Editing a minibinder against a Paenibacillus hemoglobin-interacting domain protein

The binder covered a patch of beta strands and adjoining loops, where a few exposed hydrophobic side chains lay among polar and charged ones. This surface belonged to a hemoglobin-interacting domain-containing protein from Paenibacillus sp. USDA918EY, and the sequence used may be just one domain of it.

Target: ATAPNADTVRITFTDDAAWRDNITGVYLNGNSAPIHSSRVNRSTAGMIEINLSGASLKPGTHQFLIKAEGYADAVVTIEVPVPLSAPNLTGTAPNADTVRITFYDDAAWRDNITGVYQDGNSVPIHSSRVNRSTAGMIEINLSGASLKPGTHQFLIKAEGYEDVTVLIIMDR

Starting binder, a helical protein of 70 residues: SLTAAEEQMFRTIVRHFRAGGRAALHPFLREQMSPSLARELERLLAGATDEAAMRRAFREFLRRVDEASQ

Predicted structure:
């Protein structure tokens, strides 16, 4: 079993379609109520995928109990790793079209960035606007979507790392 | 309360201030903001006697920045 991100759990096994088709409930960490069936995708041979959006697993050991009609209960343990720390960020906006985020370089973090999000937007800044090729710096081109005056927050996500944010003050 | 981004900047402000007072803090602020905003934040922080008061001053500063920007 794996957890490719905090919201998704994949339990893999040598497929038994009869067992998979007869699953009656999936129970997390001894809970008396099963995970809602809409969150449990059992349509793929050899795999059950569980969507935990809104109730993401914390780091540590978690147990899933799978009940199926006519079968003994199955217990699956997964380990959710503690994410690595992201670097401390400093951000500036030298003009309304440019954001520079600086940090003591961490090439592994920088190379694993998966998205940069402005001001709580659910859609990331297009990757073509994000230059992460320089050690210790990420430069963002906002031409055509210039920063308005005020405070701005940029969220940076990286695979295997804690999310990190930085405050940008635009005072022009 | 402060957002994660605001908290990170606040922690950096406190670190510079503890390392060398206003003289250490001023260059950092000037990297982040205009001279007038840096002076405003320094003025609000001058009245703070502990970290909790500094946090309140910083929160008030951010509120003013956003209000002035509409």
């Amino acid at each position: 079993a794996t957890a490719p991100n905090a919201d998704t759990v994949r339990i893999t096994f040598t497929d038994d379609a009869a067992w998979r088709d007869n699953i009656t409930g999936v129970y997390l960490n001894g809970n008396s109520a099963p995970i809602h069936s809409s969150r449990v995708n059992r349509s793929t041979a050899g795999m059950i995928e569980i969507n935990l959006s809104g109730a993401s697993l914390k780091p540590g050991t978690h147990q899933f109990l799978i009940k199926a009609e006519g079968y003994a209960d199955a217990v699956v343990t997964i380990e959710v790793p503690v994410p690595l720390s992201a670097p401390n960020l400093t951000g500036t906006a030298p003009n309304a079209d440019t954001v520079r985020i600086t940090f003591y370089d961490d090439a592994a973090w920088r190379d694993n960035i998966t998205g940069v999000y402005q001001d709580g937007n659910s859609v990331p800044i297009h990757s073509s606007r994000v230059n992460r090729s320089t050690a210790g710096m990420i430069e963002i081109n906002l031409s055509g979507a210039s920063l308005k005056p005020g405070t701005h927050q940029f969220l940076i996500k990286a695979e295997g790392y804690e999310d990190v944010t930085v405050l940008i003050i635009m005072d022009r | 309360s402060l957002t994660a981004a605001e908290e990170q900047m606040f922690r950096t402000i406190v670190r510079h201030f503890r390392a060398g007072g206003r003289a250490a803090l001023h260059p950092f602020l000037r990297e982040q903001m205009s001279p007038s905003l840096a002076r405003e934040l320094e003025r609000l922080l001058a009245g703070a006697t502990d970290e909790a008061a500094m946090r309140r001053a910083f929160r008030e500063f951010l509120r003013r920045v956003d209000e002035a920007s509409q």

All structures were computed, and calculation rather than experiment decided whether an edit helped, hurt or preserved binding. Each design was built on the best one so far, called the current lead. Below, positions up to 70 are the binder's, and residues numbered 88 or higher are the target's.

1. The edits were M to S at position 9 and Q to S at position 32. In helix 1, M9 had rested against the target's L167 and I169, while Q32 in helix 2 only grazed those two and T90 through T92. The design was far inferior by the score, with no reliable placement on the target. Serine probably could not replace methionine's hydrophobic cover, though the edits were not tested separately.

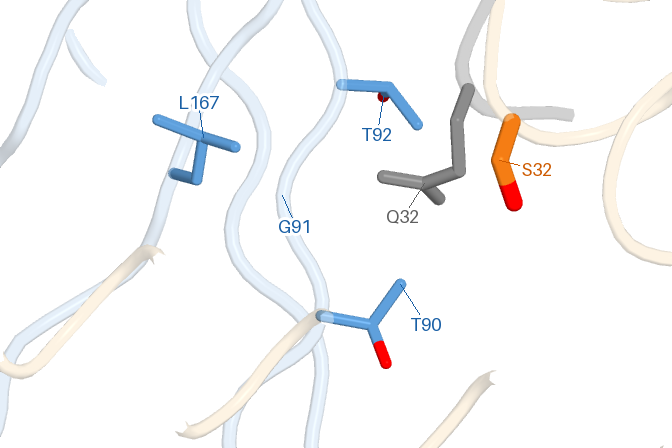
Q to S at position 32, overlaid on the earlier pose near T90, G91, T92 and L167, with the old side chain gray, the new one orange and target residues blue. Here and below, any dashes link polar atoms that lie close in one sampled model; the discussion ignores those that don't recur across predictions.

2. Helix 1 took three edits: A to Y at position 4, E to Y at position 6 and Q to M at position 8. A4 had brushed T165, E6 had leaned on L167, and Q8 had hydrogen-bonded to the L89 backbone. By the score, this was far inferior, and its binding mode was uncertain. Two tyrosines may have crowded the strand, and methionine could not supply glutamine's hydrogen bond.

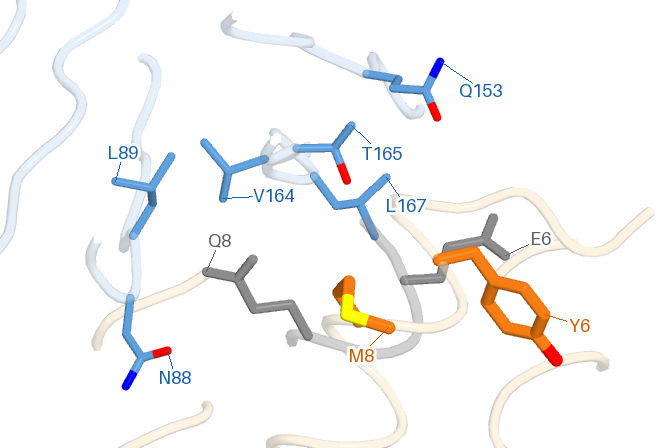
E to Y at position 6 and Q to M at position 8, with target N88, L89, Q153, T165 and L167.

3. This design had A to F at position 4 and A to W at position 5. Whereas A4 was peripheral, A5 had nestled against Q153, T165, V166 and L167, with a backbone hydrogen bond to T165. It proved far inferior to the start by the score. No dependable complex emerged, perhaps because large rings could not fit where the helix approached so closely.

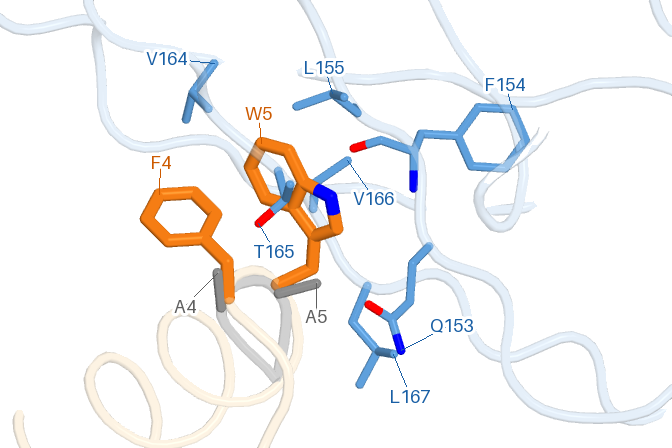
A to F at position 4 and A to W at position 5, overlaid on the earlier pose near Q153 and T165 through L167.

4. The edits were S to R at position 36, in helix 3, and D to E at position 66, in helix 4. S36 had made no lasting contact, while D66 had hydrogen-bonded to T151. The pair was superior by the score and became the current lead. R36 formed a salt bridge with D171, despite the like charge of R172 nearby. E66 lost its hold on T151, and binder V65 shifted from T151 to I169. The salt bridge was a plausible source of the gain, but neither edit was isolated.

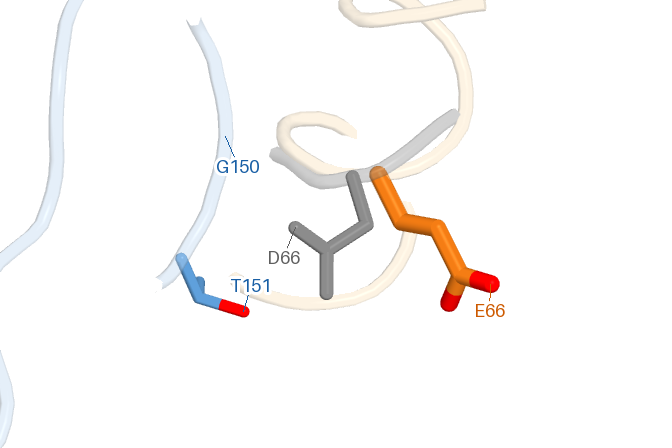
D to E at position 66, with target G150 and T151.

5. Next came Q to F at position 32 and R to H at position 36. Q32 had skimmed T90 through T92 and I169, and R36 had paired with D171. The score rated the result far inferior. F32 lay against T92, but H36 had no steady partner. Shorter and mostly uncharged, histidine was probably a poor substitute beside the aspartate.

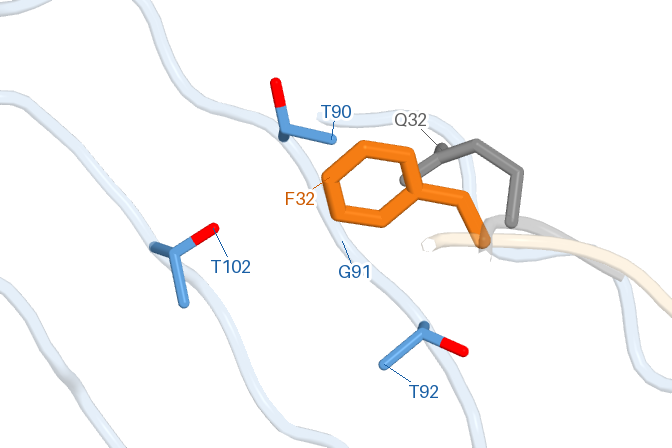
Q to F at position 32, with target T90, G91, T92 and T102.

6. The edits were A to P at position 5 and Q to N at position 8. A5 had sat against Q153, V166 and L167, and Q8 had bonded to the L89 backbone. This design was inferior by the score. P5 kept those neighbors and added T165, while the shorter N8 lost the bond and only brushed T165. Either that loss or proline's rigid backbone could have been responsible.

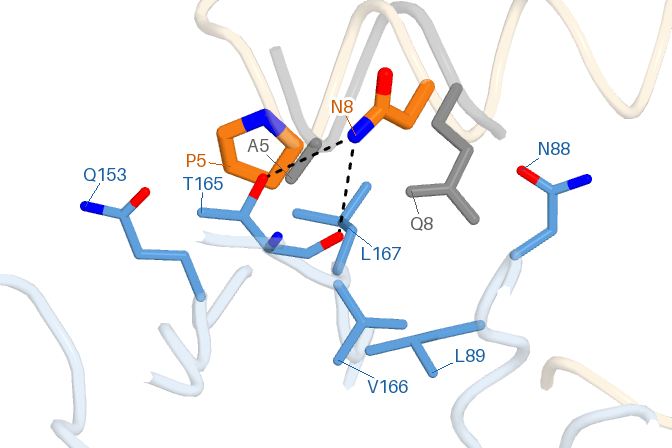
A to P at position 5 and Q to N at position 8, with target L89, Q153 and T165 through L167.

7. This design combined E to K at position 31 with R to L at position 36. E31, in helix 2, had scarcely reached T92, whereas R36 held the salt bridge to D171. Far inferior by the score, it could not be placed with confidence. Leucine offered the aspartate no complementary charge, a likely cost, though the charge reversal at 31 may also have mattered.

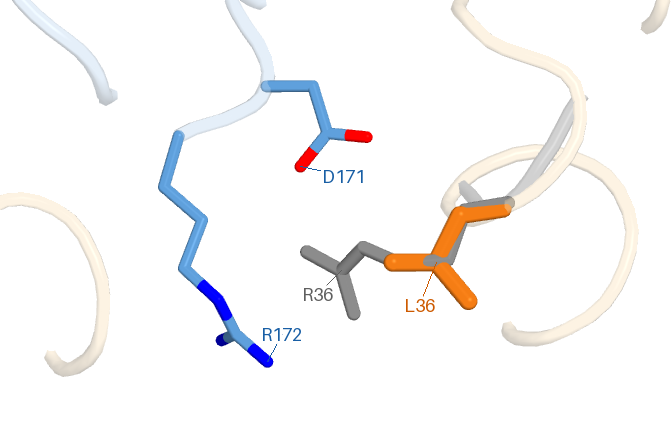
R to L at position 36, overlaid on the earlier pose beside D171 and R172.

8. The edits were T to N at position 3, Q to N at position 8 and S to A at position 69. T3, just before helix 1, had grazed Q153. Q8 had bonded to L89, and S69 in helix 4 had rested on P149. The combination was superior by the score and took over as the current lead. N3 and N8 made only light contacts, A69 stayed on P149, and binder E66 gained hydrogen bonds to T151. Those bonds may have helped, as might alanine's preference for helices. The Q8 bond was evidently dispensable here, which cast more suspicion on the proline in design 6.

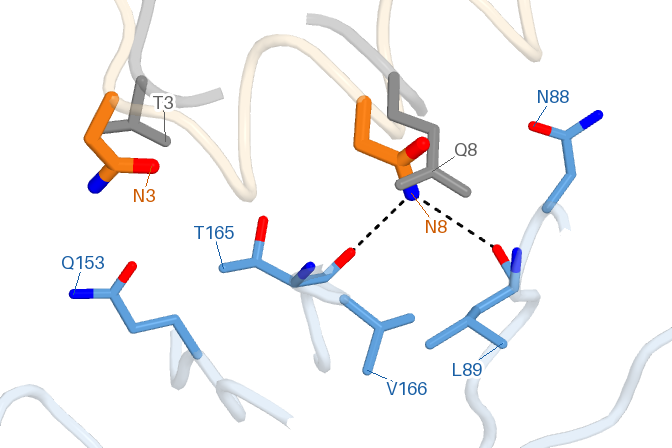
T to N at position 3 and Q to N at position 8, with target N88, L89, Q153, T165 and V166.

9. Three edits came together: A to M at position 5, M to I at position 9 and L to F at position 37. A5 had fitted against the T165 to L167 stretch, M9 had covered L167 and I169, and L37 in helix 3 had touched D171. The outcome was far inferior by the score, without a trustworthy pose. Added bulk at 5 or 37, or a shorter, branched side chain at 9, could each have spoiled the fit.

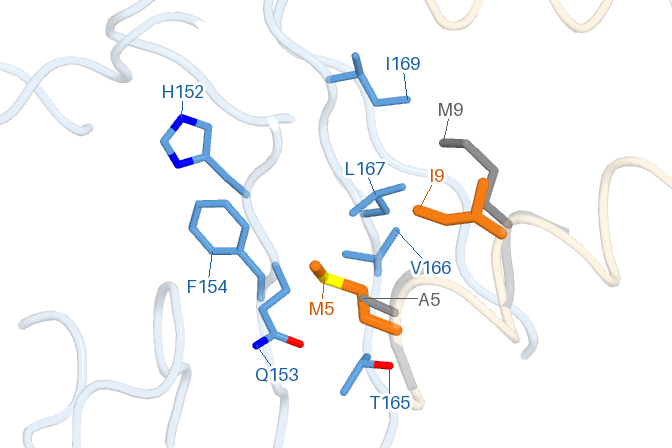
A to M at position 5 and M to I at position 9, overlaid on the earlier pose near Q153, T165 through L167 and I169.

10. The edits were A to H at position 5 and Q to H at position 32. A5 had lain close against Q153, V166 and L167, while Q32 had lightly touched T90 through T92 and I169. By the score, the design was far inferior to the current lead. Its placement was unresolved. As with tryptophan and methionine, there was probably too little room at position 5.

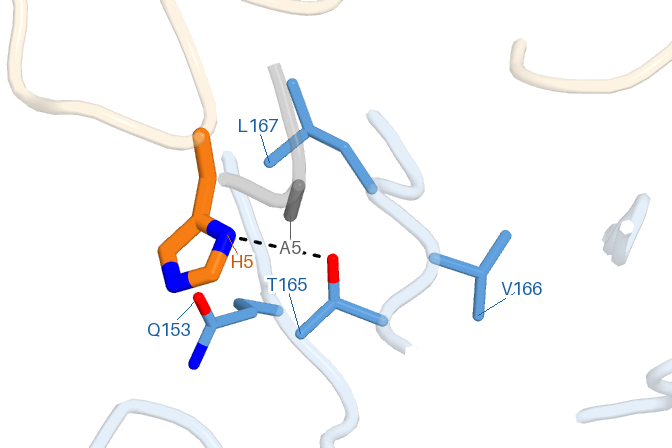
A to H at position 5, with target Q153, T165, V166 and L167.

11. This design carried M to V at position 9 and A to M at position 69. M9 had spanned L167 and I169, and A69 had met P149. It came out far inferior by the score. V9 reached only L167, while M69 touched both P149 and G150, and binder Q32 gained hydrogen bonds to the target backbone. The additions apparently did not offset valine's shorter reach or the extra bulk at 69.

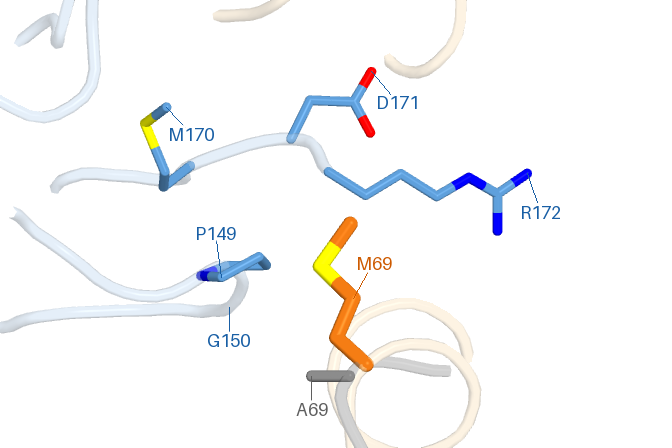
A to M at position 69, with target P149, G150 and M170 through R172.

12. The edits were N to Y at position 8 and L to K at position 37. N8 had glanced off L89, T165 and V166, and L37 had lain against D171. The score ranked this far inferior. Y8 hydrogen-bonded to N88 and K37 still touched D171, but binder R36 lost its salt bridge and V65 left I169. Lysine beside an aspartate had therefore not secured a charge pair, and it may have disturbed the existing one.

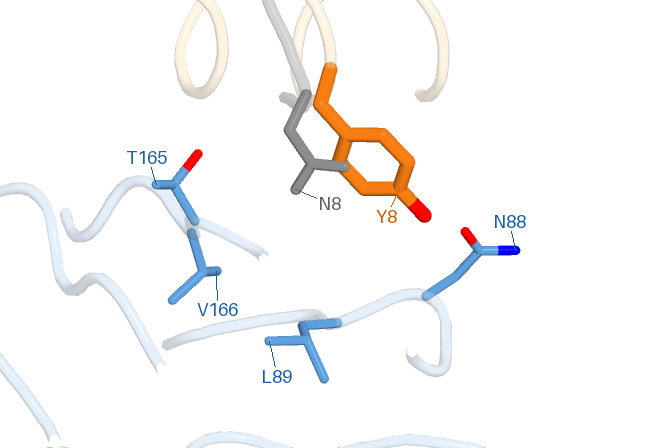
N to Y at position 8, with target N88, L89, T165 and V166.

13. Here E to L at position 6 accompanied N to Y at position 8. E6 had rested on L167, and N8 had made faint contacts around L89 and T165. The design was far inferior by the score. L6 kept L167 and Y8 touched N88. Binder A5, however, lost Q153 and its backbone bond to T165, and the binder's first two residues engaged them instead. This suggested that helix 1 had shifted out of its close fit.

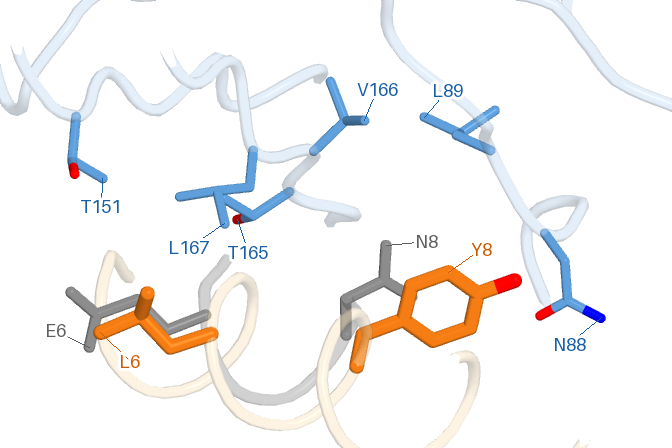
E to L at position 6 and N to Y at position 8, with target N88, L89 and T165 through L167.

14. The edits were N to D at position 3 and E to N at position 6. N3 had just reached Q153, while E6 had lain along L167. By the score, the pair was inferior. D3 had no persistent contact, N6 only brushed L167, and binder A5 lost V166. Glutamate's longer side chain may have covered the leucine better than asparagine could.

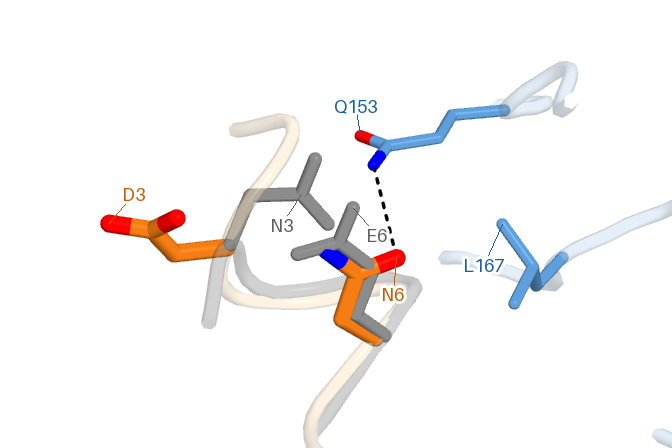
N to D at position 3 and E to N at position 6, with target Q153 and L167.

15. This design had N to E at position 8 and S to H at position 34. N8 had been in light contact with L89, T165 and V166. S34, in the loop before helix 3, had hydrogen-bonded to D171. The result was far inferior by the score, and no convincing pose was found. Histidine may have been too large for serine's place beside D171, although the new charge at 8 could also have contributed.

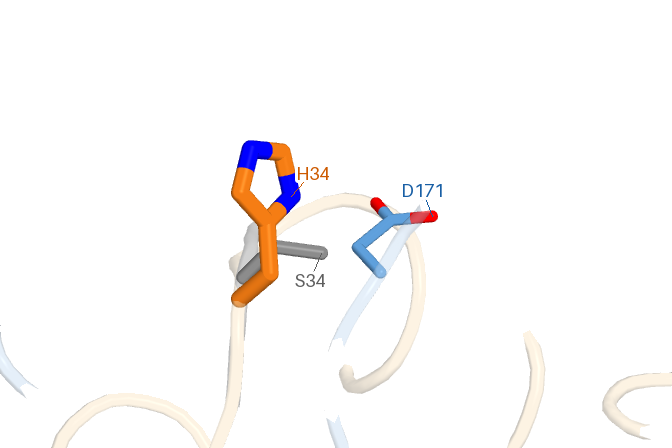
S to H at position 34, overlaid on the earlier pose beside D171.

16. The edits were N to D at position 3 and A to L at position 69. N3 had grazed Q153, and A69 had sat on P149. The score put this design far inferior to the current lead. D3 hydrogen-bonded to Q153 and L69 touched P149 and G150, but binder R36 lost its salt bridge and V65 lost G150. A larger residue at 69 may have nudged that end of the binder out of position.

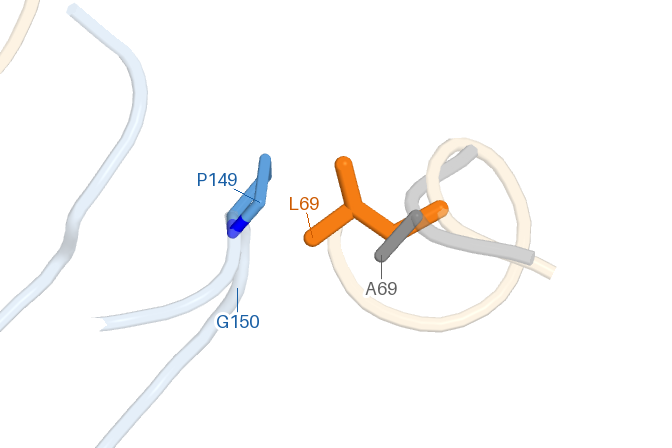
A to L at position 69, with target P149 and G150.

17. Next were T to N at position 12 and Q to V at position 32. T12, in helix 1, had lacked a steady contact, and Q32 had skimmed T90 through T92 and I169. Superior by the score, this design became the current lead. N12 hydrogen-bonded to N88 and the L89 backbone, while V32 kept the same light contacts as glutamine. An amide can both donate and accept hydrogen bonds, which likely suited this polar loop, though valine's share of the gain was unknown.

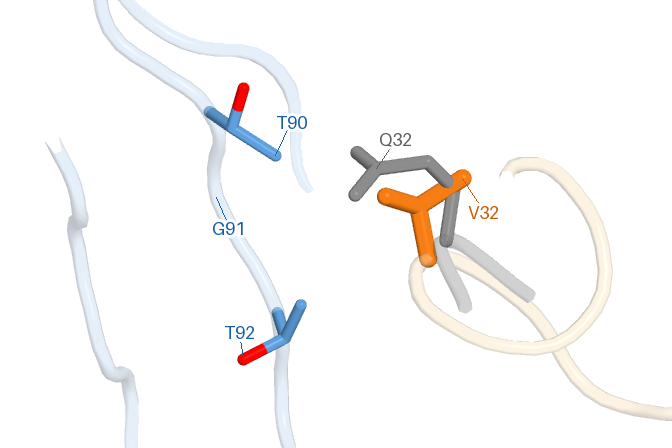
Q to V at position 32, with target T90, G91 and T92.

18. The edits were R to H at position 15 and R to I at position 36. R15, in helix 1, had brushed N88, while R36 had paired with D171 and lain against R172. This was far inferior by the score. Neither new residue held a steady contact, and binder V65 left I169. Losing the salt bridge was the likeliest cause, consistent with the histidine and leucine designs at 36.

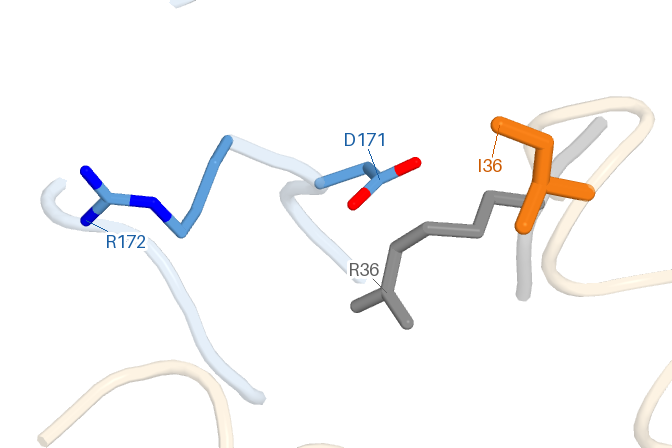
R to I at position 36, with target D171 and R172.

Design 17 was the best overall. It carried the edits of designs 4, 8 and 17, was far superior to the start by the score, and had a confidently predicted interface.

Final binder: SLNAAEENMFRNIVRHFRAGGRAALHPFLREVMSPRLARELERLLAGATDEAAMRRAFREFLRRVEEAAQ

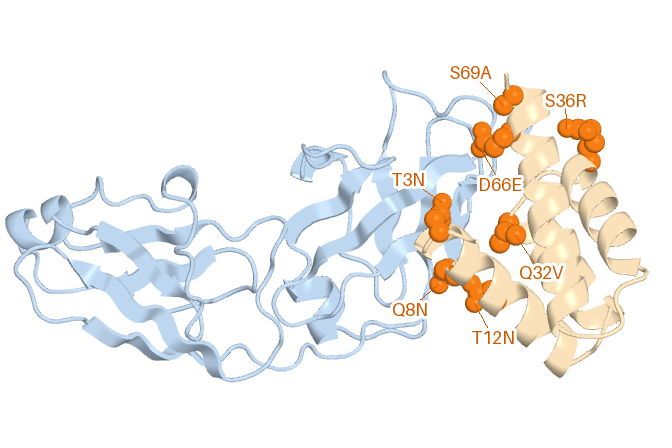
The final complex, with the target pale blue, the binder pale orange and side chains that differ from the start as orange spheres.

Since edits always came in groups, the preferences at single positions remained inferences. Along the target's T165 to I169 strand, the predictions favored a closely fitted helix 1: small alanines at 4 and 5, glutamate at 6 against L167, and methionine at 9 spanning L167 and I169. They also favored an asparagine at 12 to hydrogen-bond with N88 and L89.

Around the target's D171, the predictions favored a small hydroxyl at 34, arginine at 36 for the salt bridge, and leucine at 37. At the P149 to T151 end, they favored a compact hydrophobic V65 that also reached I169, a carboxylate at 66 bonding to T151, and a small residue at 69.

They argued against bulk at 4, 5, 34 or 69, aromatic rings at 8 or 32, shorter side chains at 9, and giving up the arginine at 36. Added contacts did not improve predicted binding in designs where the close fit of helix 1 or the D171 salt bridge was lost.